Substitutions in a nanobody against a Hyphomicrobiales carrier domain protein

The starting design is a 118-residue nanobody (VHH), modelled against a carrier domain-containing protein from Hyphomicrobiales. All structures and outcomes here are computed, and none has been tested experimentally.

Target: MTEEQMSQAQAATTDPRISKQSLREQLSRFLDEEPEDDDNLMDFGLTSIGAMKLVSEWKAAGIPVSFPELASNPTIDGIWDLLQAKAPEPRLDDQWH

Starting nanobody: QVQLVESGGGLVQAGGSLRLSCVVSGSVPGPVEYGWYRQAPGKQRELVAAIDSKDETVYVDSVKGRFTISKDNAKKTVYLQMNSLKPEDTADYFCNLWRSGRRRYEVWGQGTQVTVSS

Computed backbone of the complex, before any changes:
Amino acid sequence: MTEEQMSQAQAATTDPRISKQSLREQLSRFLDEEPEDDDNLMDFGLTSIGAMKLVSEWKAAGIPVSFPELASNPTIDGIWDLLQAKAPEPRLDDQWH
Amino acid sequence: QVQLVESGGGLVQAGGSLRLSCVVSGSVPGPVEYGWYRQAPGKQRELVAAIDSKDETVYVDSVKGRFTISKDNAKKTVYLQMNSLKPEDTADYFCNLWRSGRRRYEVWGQGTQVTVSS
């Protein structure tokens, strides 16, 4: 598999709520450097456009996060807590209802 | 040293259009993101639209299909074309310039008032 194929497959199946590592993998394309869990992501390359794209992707996956909520504590720890508070059940099973 | 000056605000009837301009002066320190924000009385400032150095854009849902952000690098100007205006679009509109990373850089303009009458 090419590096591009592996990256696309991981993005398609990775749920940011499974672990902080899965969240880090989704954030990585918007960052210039790898942060610690409490580092401000704006210092590591996250922009308004990157954050809005991420919010839009999460909304499309059924995770109703808003840009102001993400921006209020833009750290891996802050976003992790936000995601856990917003997730009713794992969304990997679309047959659940 | 970088300064942003907004213009183009005013009073307009619902359904009307306005074009906001943000003129950038001074030396911009590399690739930046430009944004339009707005603040209605008694509310927090909110992002409306943003555009980066590669012309990628984002919009909040409430303005998608009605507002367009653009830039003219030769004129050092950022625009917000606002169509189909609604009374809820009434706010002070602010231009912003932002660079992320270890030496974050952010500049705000002074704002221009948009009032949409019903």

Numbering runs sequentially along each chain and follows no antibody scheme. The nanobody's Glu33, in CDR1, hydrogen bonds to the target's Thr47, Ser48 and Ile49. CDR2 and framework Leu47 cover the target's Ile49, Met52, Lys53 and Phe67, while CDR3 lies along its Met42, Asp43 and Gly45 and reaches its Glu33. Each mutant is made from, and compared with, the best design so far, called the template.

Mutant 1. What happens with K54S and S100A? Lys54 in CDR2 has no steady target contact, while Ser100 in CDR3 rests against the target's Gly45 and hydrogen bonds to its backbone. Result: Computed binding goes up, and this becomes the template. Ala100 keeps the packing without the hydrogen bond, and Ser54 makes no lasting contact. A small nonpolar side chain may suit position 100, but either substitution could be responsible.

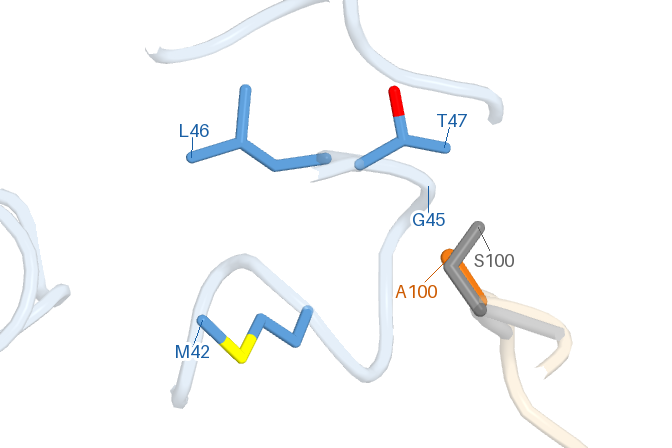
S100A beside target Met42, Gly45, Leu46 and Thr47, with the old side chain gray, the new one orange and target residues blue. The close-ups each come from a single predicted structure, whose polar contacts are dashed; a bond that most other predictions lack is treated as absent in the text.

Mutant 2. What does R104S do? Arg104 in CDR3 lies against the target's Met42 and Asp43, forming a salt bridge with the latter. Result: The mutant is predicted to bind far worse, and no reliable pose emerges. Arginine seems to help steady this particular template, though it is unclear how.

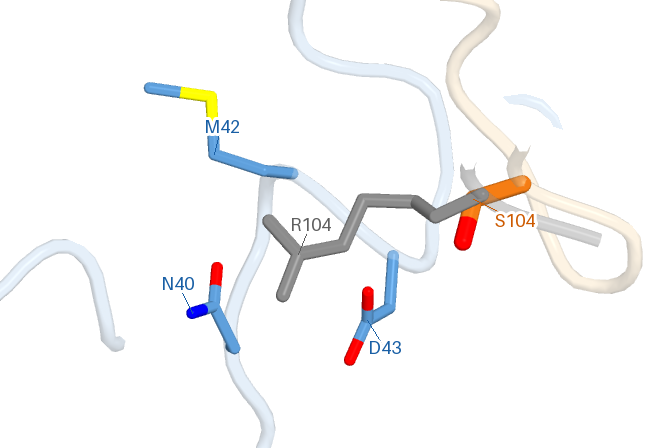
R104S near target Asn40, Met42 and Asp43.

Mutant 3. How does R102I fare? Arg102 in CDR3 touches the target's Glu33 and Phe44, with a salt bridge to that glutamate and a backbone hydrogen bond to Asp43. Result: Computed binding goes down. Ile102 keeps only the backbone bond, and the nanobody's Trp98 trades contact with target Ser48 for Leu46. The likely cost is the loss of a long, positive side chain beside an acidic patch.

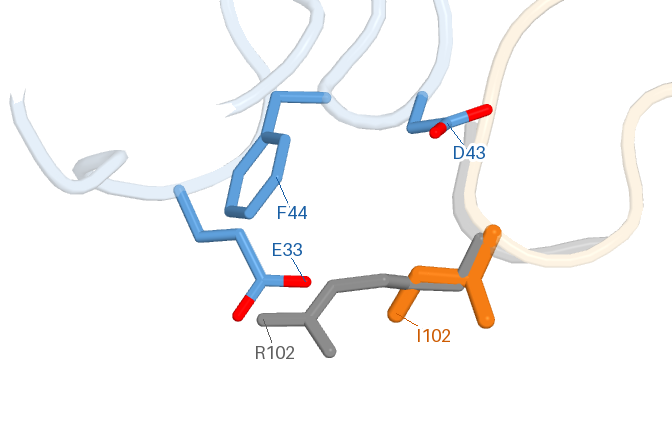
R102I with target Glu33, Asp43 and Phe44.

Mutant 4. What is the effect of W98M? Trp98 in CDR3 sits against the target's Met42, Thr47 and Ser48. Result: This mutant is predicted to bind better and is the new template. Met98 still touches Met42 and Thr47. Target Ser48 now hydrogen bonds to the nanobody's Tyr37 and meets its Leu47, while the nanobody's Val58 reaches target Lys53. The slimmer, flexible side chain probably lets the framework settle closer.

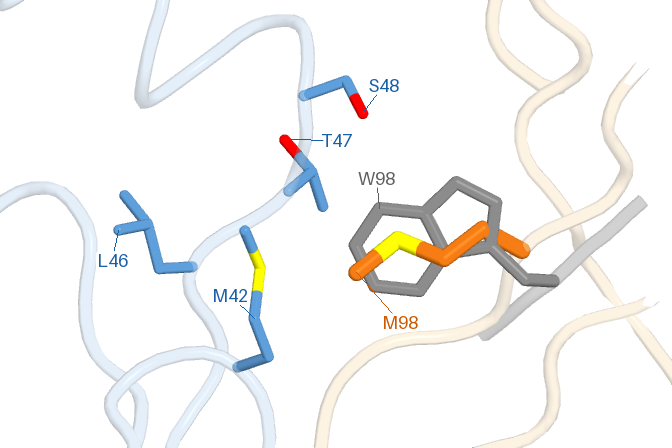
W98M among target Met42, Leu46, Thr47 and Ser48.

Mutant 5. What comes of E33Q with V58L? The nanobody's Glu33 hydrogen bonds to target Thr47 and Ser48 and to the backbone of Ser48 and Ile49. Val58 in CDR2 touches target Ile49, Met52 and Lys53. Result: Computed binding drops sharply. Gln33 loses the hydrogen bonds to Ser48, Leu58 no longer meets Lys53, and Met98 leaves target Met42. A carboxylate may suit the backbone NH groups at this helix start better than an amide, but the two substitutions' effects cannot be separated.

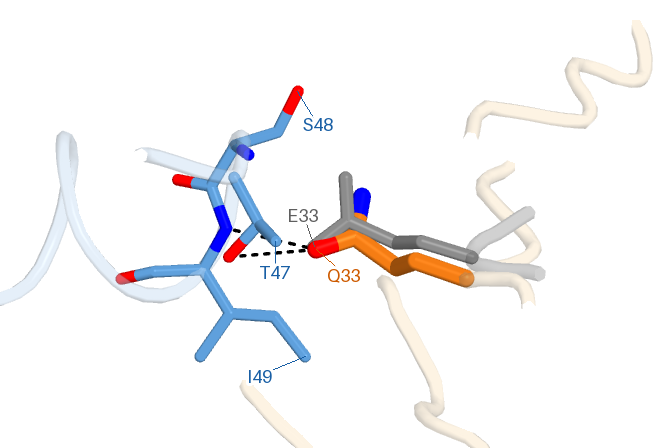
E33Q with target Thr47, Ser48 and Ile49.

Mutant 6. What does R103G do? Arg103 in CDR3 has no steady contact with the target. Result: Computed binding stays about the same, and the template is kept. Gly103 also makes none, so this side chain seems dispensable.

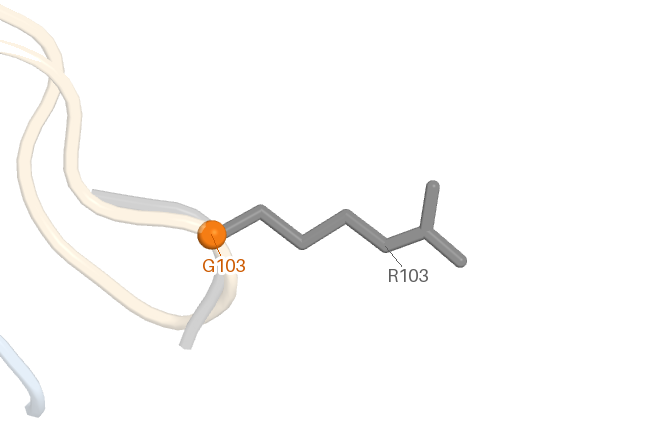
R103G, with no target residue close enough to draw.

Mutant 7. How does E106N fare? Glu106, also in CDR3, makes no lasting target contact. Result: The prediction hardly moves, so the template stands. Asn106 likewise stays clear, which probably explains why the charge matters little.

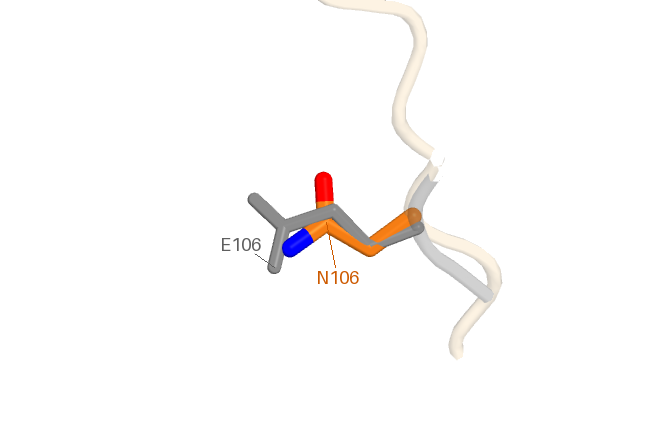
E106N, with no target residue within drawing range.

Mutant 8. What happens with A50R and G101N? Ala50 in CDR2 touches target Ile49, and Gly101 in CDR3 forms a backbone-to-backbone hydrogen bond with target Met42. Result: The mutant is predicted to bind far worse and has no dependable pose. Both substitutions add bulk where the chains meet, so either might cause crowding.

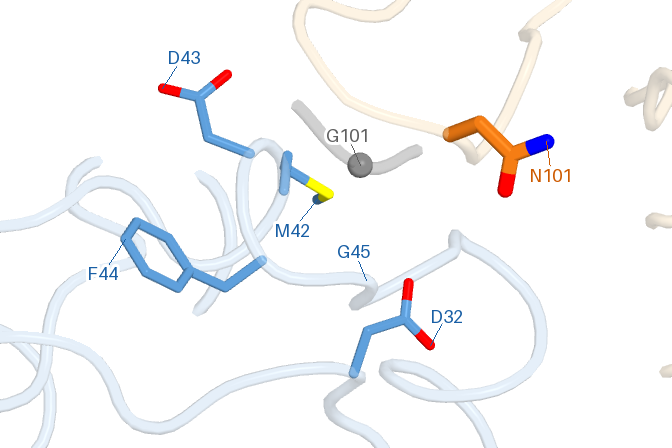
G101N, overlaid on the template's pose, with target Asp32, Met42, Asp43, Phe44 and Gly45.

Mutant 9. What is the effect of V58I with G101W? Val58 rests on target Ile49, Met52 and Lys53, while Gly101 bonds to the backbone of Met42. Result: Computed binding falls steeply, and the model cannot place the nanobody with confidence. Tryptophan in place of glycine is the likelier cause, since isoleucine adds little bulk, but neither is tested alone here.

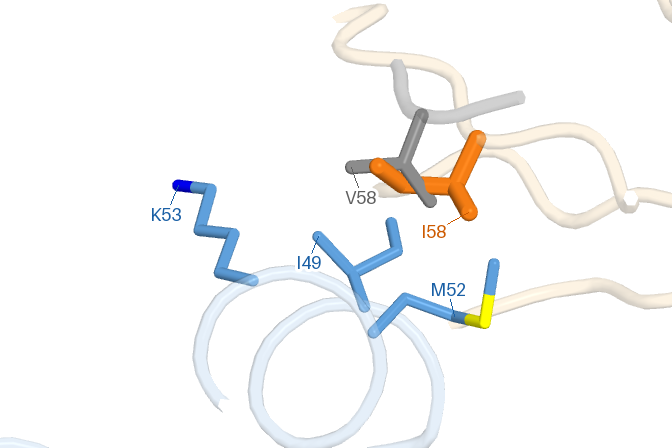
V58I beside target Ile49, Met52 and Lys53.

Mutant 10. What comes of A50H with R102N? Ala50 contacts target Ile49. Arg102 pairs with target Glu33, touches Phe44 and bonds to the backbone of Asp43. Result: Predicted binding is far worse, with no trustworthy pose. Histidine may crowd Ile49, and neutral asparagine cannot form the salt bridge; either or both could account for the drop.

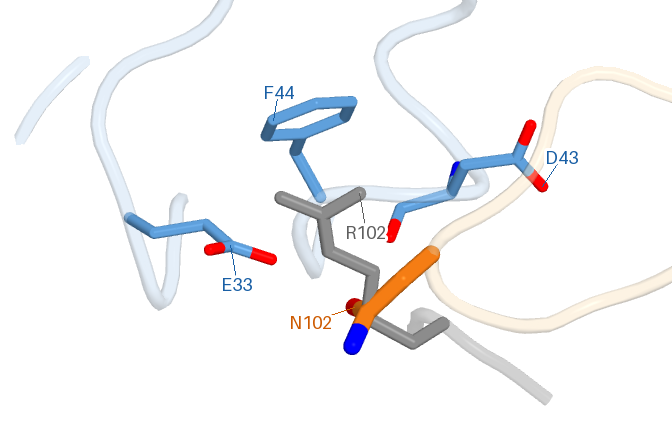
R102N near target Glu33, Asp43 and Phe44.

Mutant 11. What does G101F do alone? Gly101 makes the backbone hydrogen bond to target Met42. Result: Computed binding goes far down, and no convincing pose remains. This time the loss belongs to position 101. Glycine probably allows a close approach, or a loop shape, that larger residues cannot.

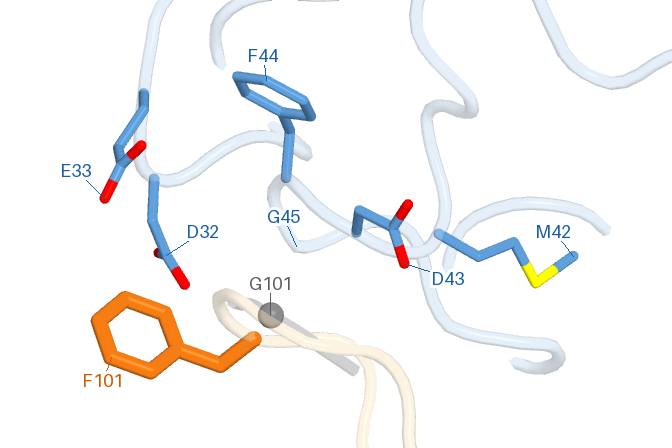
G101F with target Asp32, Glu33, Met42, Asp43, Phe44 and Gly45.

Mutant 12. How does R104K fare? In the current template, Arg104 touches target Met42 and forms a salt bridge with Asp43. Result: The mutant is predicted to bind worse. Lys104 keeps both interactions and also packs against Asp43, so the contacts do not explain the decline.

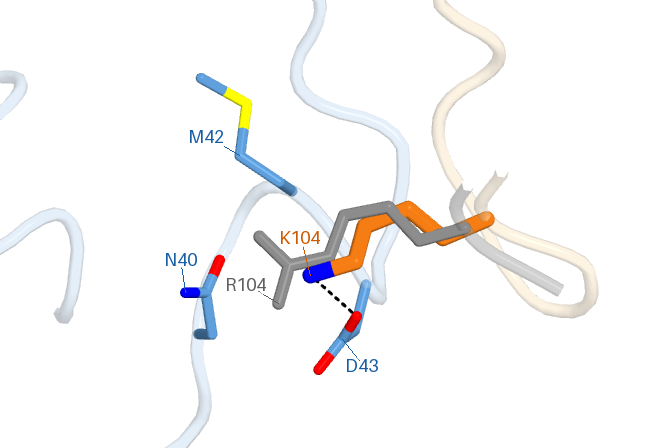
R104K near target Asn40, Met42 and Asp43.

Mutant 13. What happens with R104Y? It replaces the same arginine, which meets target Met42 and Asp43. Result: Computed binding is essentially unchanged, and the template is retained. Tyr104 touches Met42 without a salt bridge, and Met98 loses its contact with Met42. This template apparently does not need a positive charge at 104.

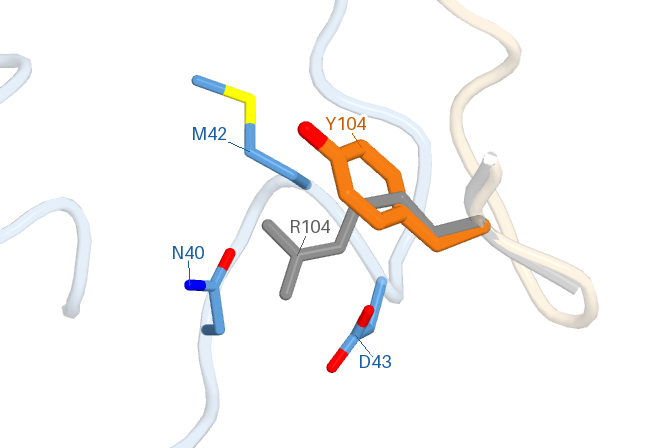
R104Y near target Asn40, Met42 and Asp43.

Mutant 14. What is the effect of V28I with E56D? Val28 in CDR1 has no steady target contact, and Glu56 in CDR2 forms a salt bridge with target Lys53. Result: The mutant is predicted to bind about as well as the template, which stays. Ile28 remains off the interface and Asp56 keeps the salt bridge, suggesting that either acid can reach.

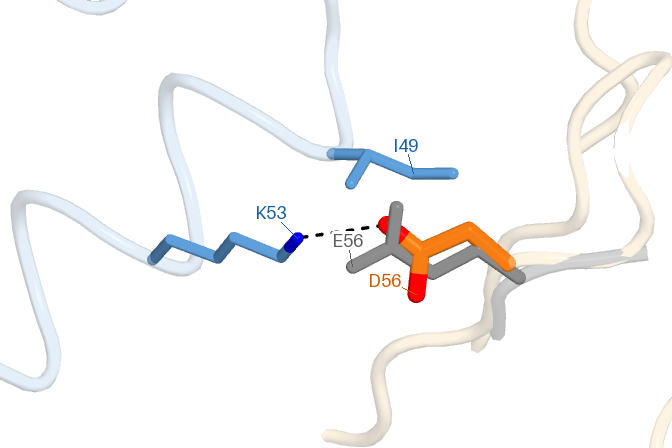
E56D with target Ile49 and Lys53.

Mutant 15. What does R104S do in the current template? Arg104 still lies against target Met42 and pairs with Asp43. Result: Computed binding goes up, and the mutant becomes the template. Ser104 touches Met42 and hydrogen bonds to Asp43. This design differs from mutant 2 only by W98M, so the effect of serine depends on position 98. Perhaps the seating allowed by Met98 lets a short hydroxyl side chain serve well.

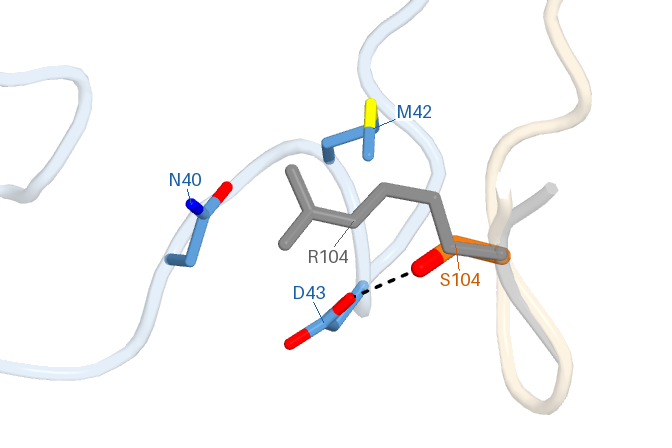
R104S near target Asn40, Met42 and Asp43.

Mutant 16. What comes of E33H with G101E? The nanobody's Glu33 hydrogen bonds to target Thr47, Ser48 and Ile49, and Gly101 to the backbone of Met42. Result: Predicted binding falls a long way, leaving no reliable pose. Histidine removes the carboxylate, while glutamate brings bulk and negative charge near the target's acidic residues. Either could be enough.

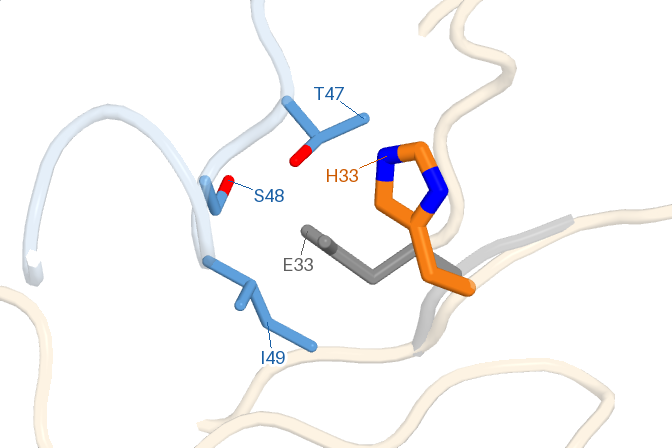
E33H, overlaid on the template's pose, with target Thr47, Ser48 and Ile49.

Mutant 17. How does D55G fare? Asp55 in CDR2 makes no lasting contact with the target. Result: Computed binding holds level, and the template is kept. Gly55 makes none either, consistent with a position outside the interface.

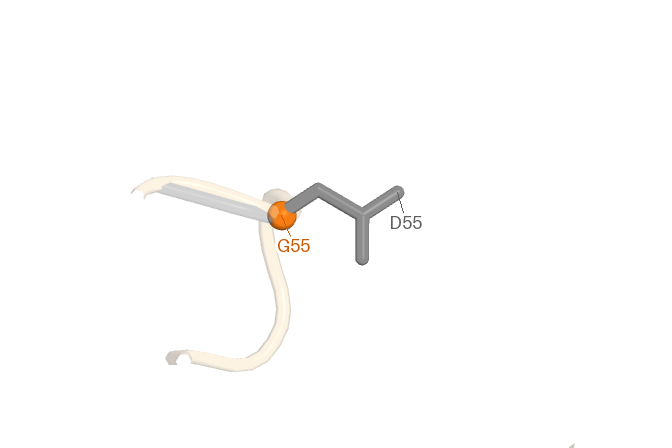
D55G, with no target residue near enough to draw.

The best design overall is mutant 15, carrying K54S, W98M, S100A and R104S. It is predicted to bind far better than the starting design, with moderate confidence in the modelled interface.

Final nanobody: QVQLVESGGGLVQAGGSLRLSCVVSGSVPGPVEYGWYRQAPGKQRELVAAIDSSDETVYVDSVKGRFTISKDNAKKTVYLQMNSLKPEDTADYFCNLMRAGRRSYEVWGQGTQVTVSS

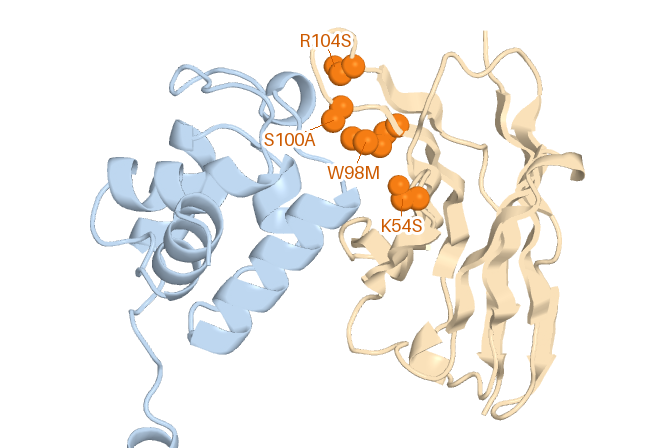
The final complex, with the target pale blue, the nanobody pale orange and the side chains that differ from the start as orange spheres.

What does this target want from a binder? The predictions favor an acid at nanobody position 33 to hydrogen bond with target Thr47, Ser48 and Ile49, and compact nonpolar residues at 50 and 58 against Ile49, although these positions were changed only in pairs. Either acid at 56 serves target Lys53. Framework Tyr37 and Leu47 meet target Ser48 and Phe67, and Leu47 also covers Met52.

In CDR3, the predictions favor methionine over tryptophan at 98, a small residue at 100 and glycine at 101, all against target Met42, with arginine at 102 for target Glu33. Serine at 104 suits target Asp43 when Met98 is present, but fares badly with Trp98. They argue against larger residues at 101, loss of the charge at 102 and lysine at 104, and less firmly against bulk at 50 or replacing the acid at 33. The substitutions tried at 28, 55, 103 and 106 make little predicted difference.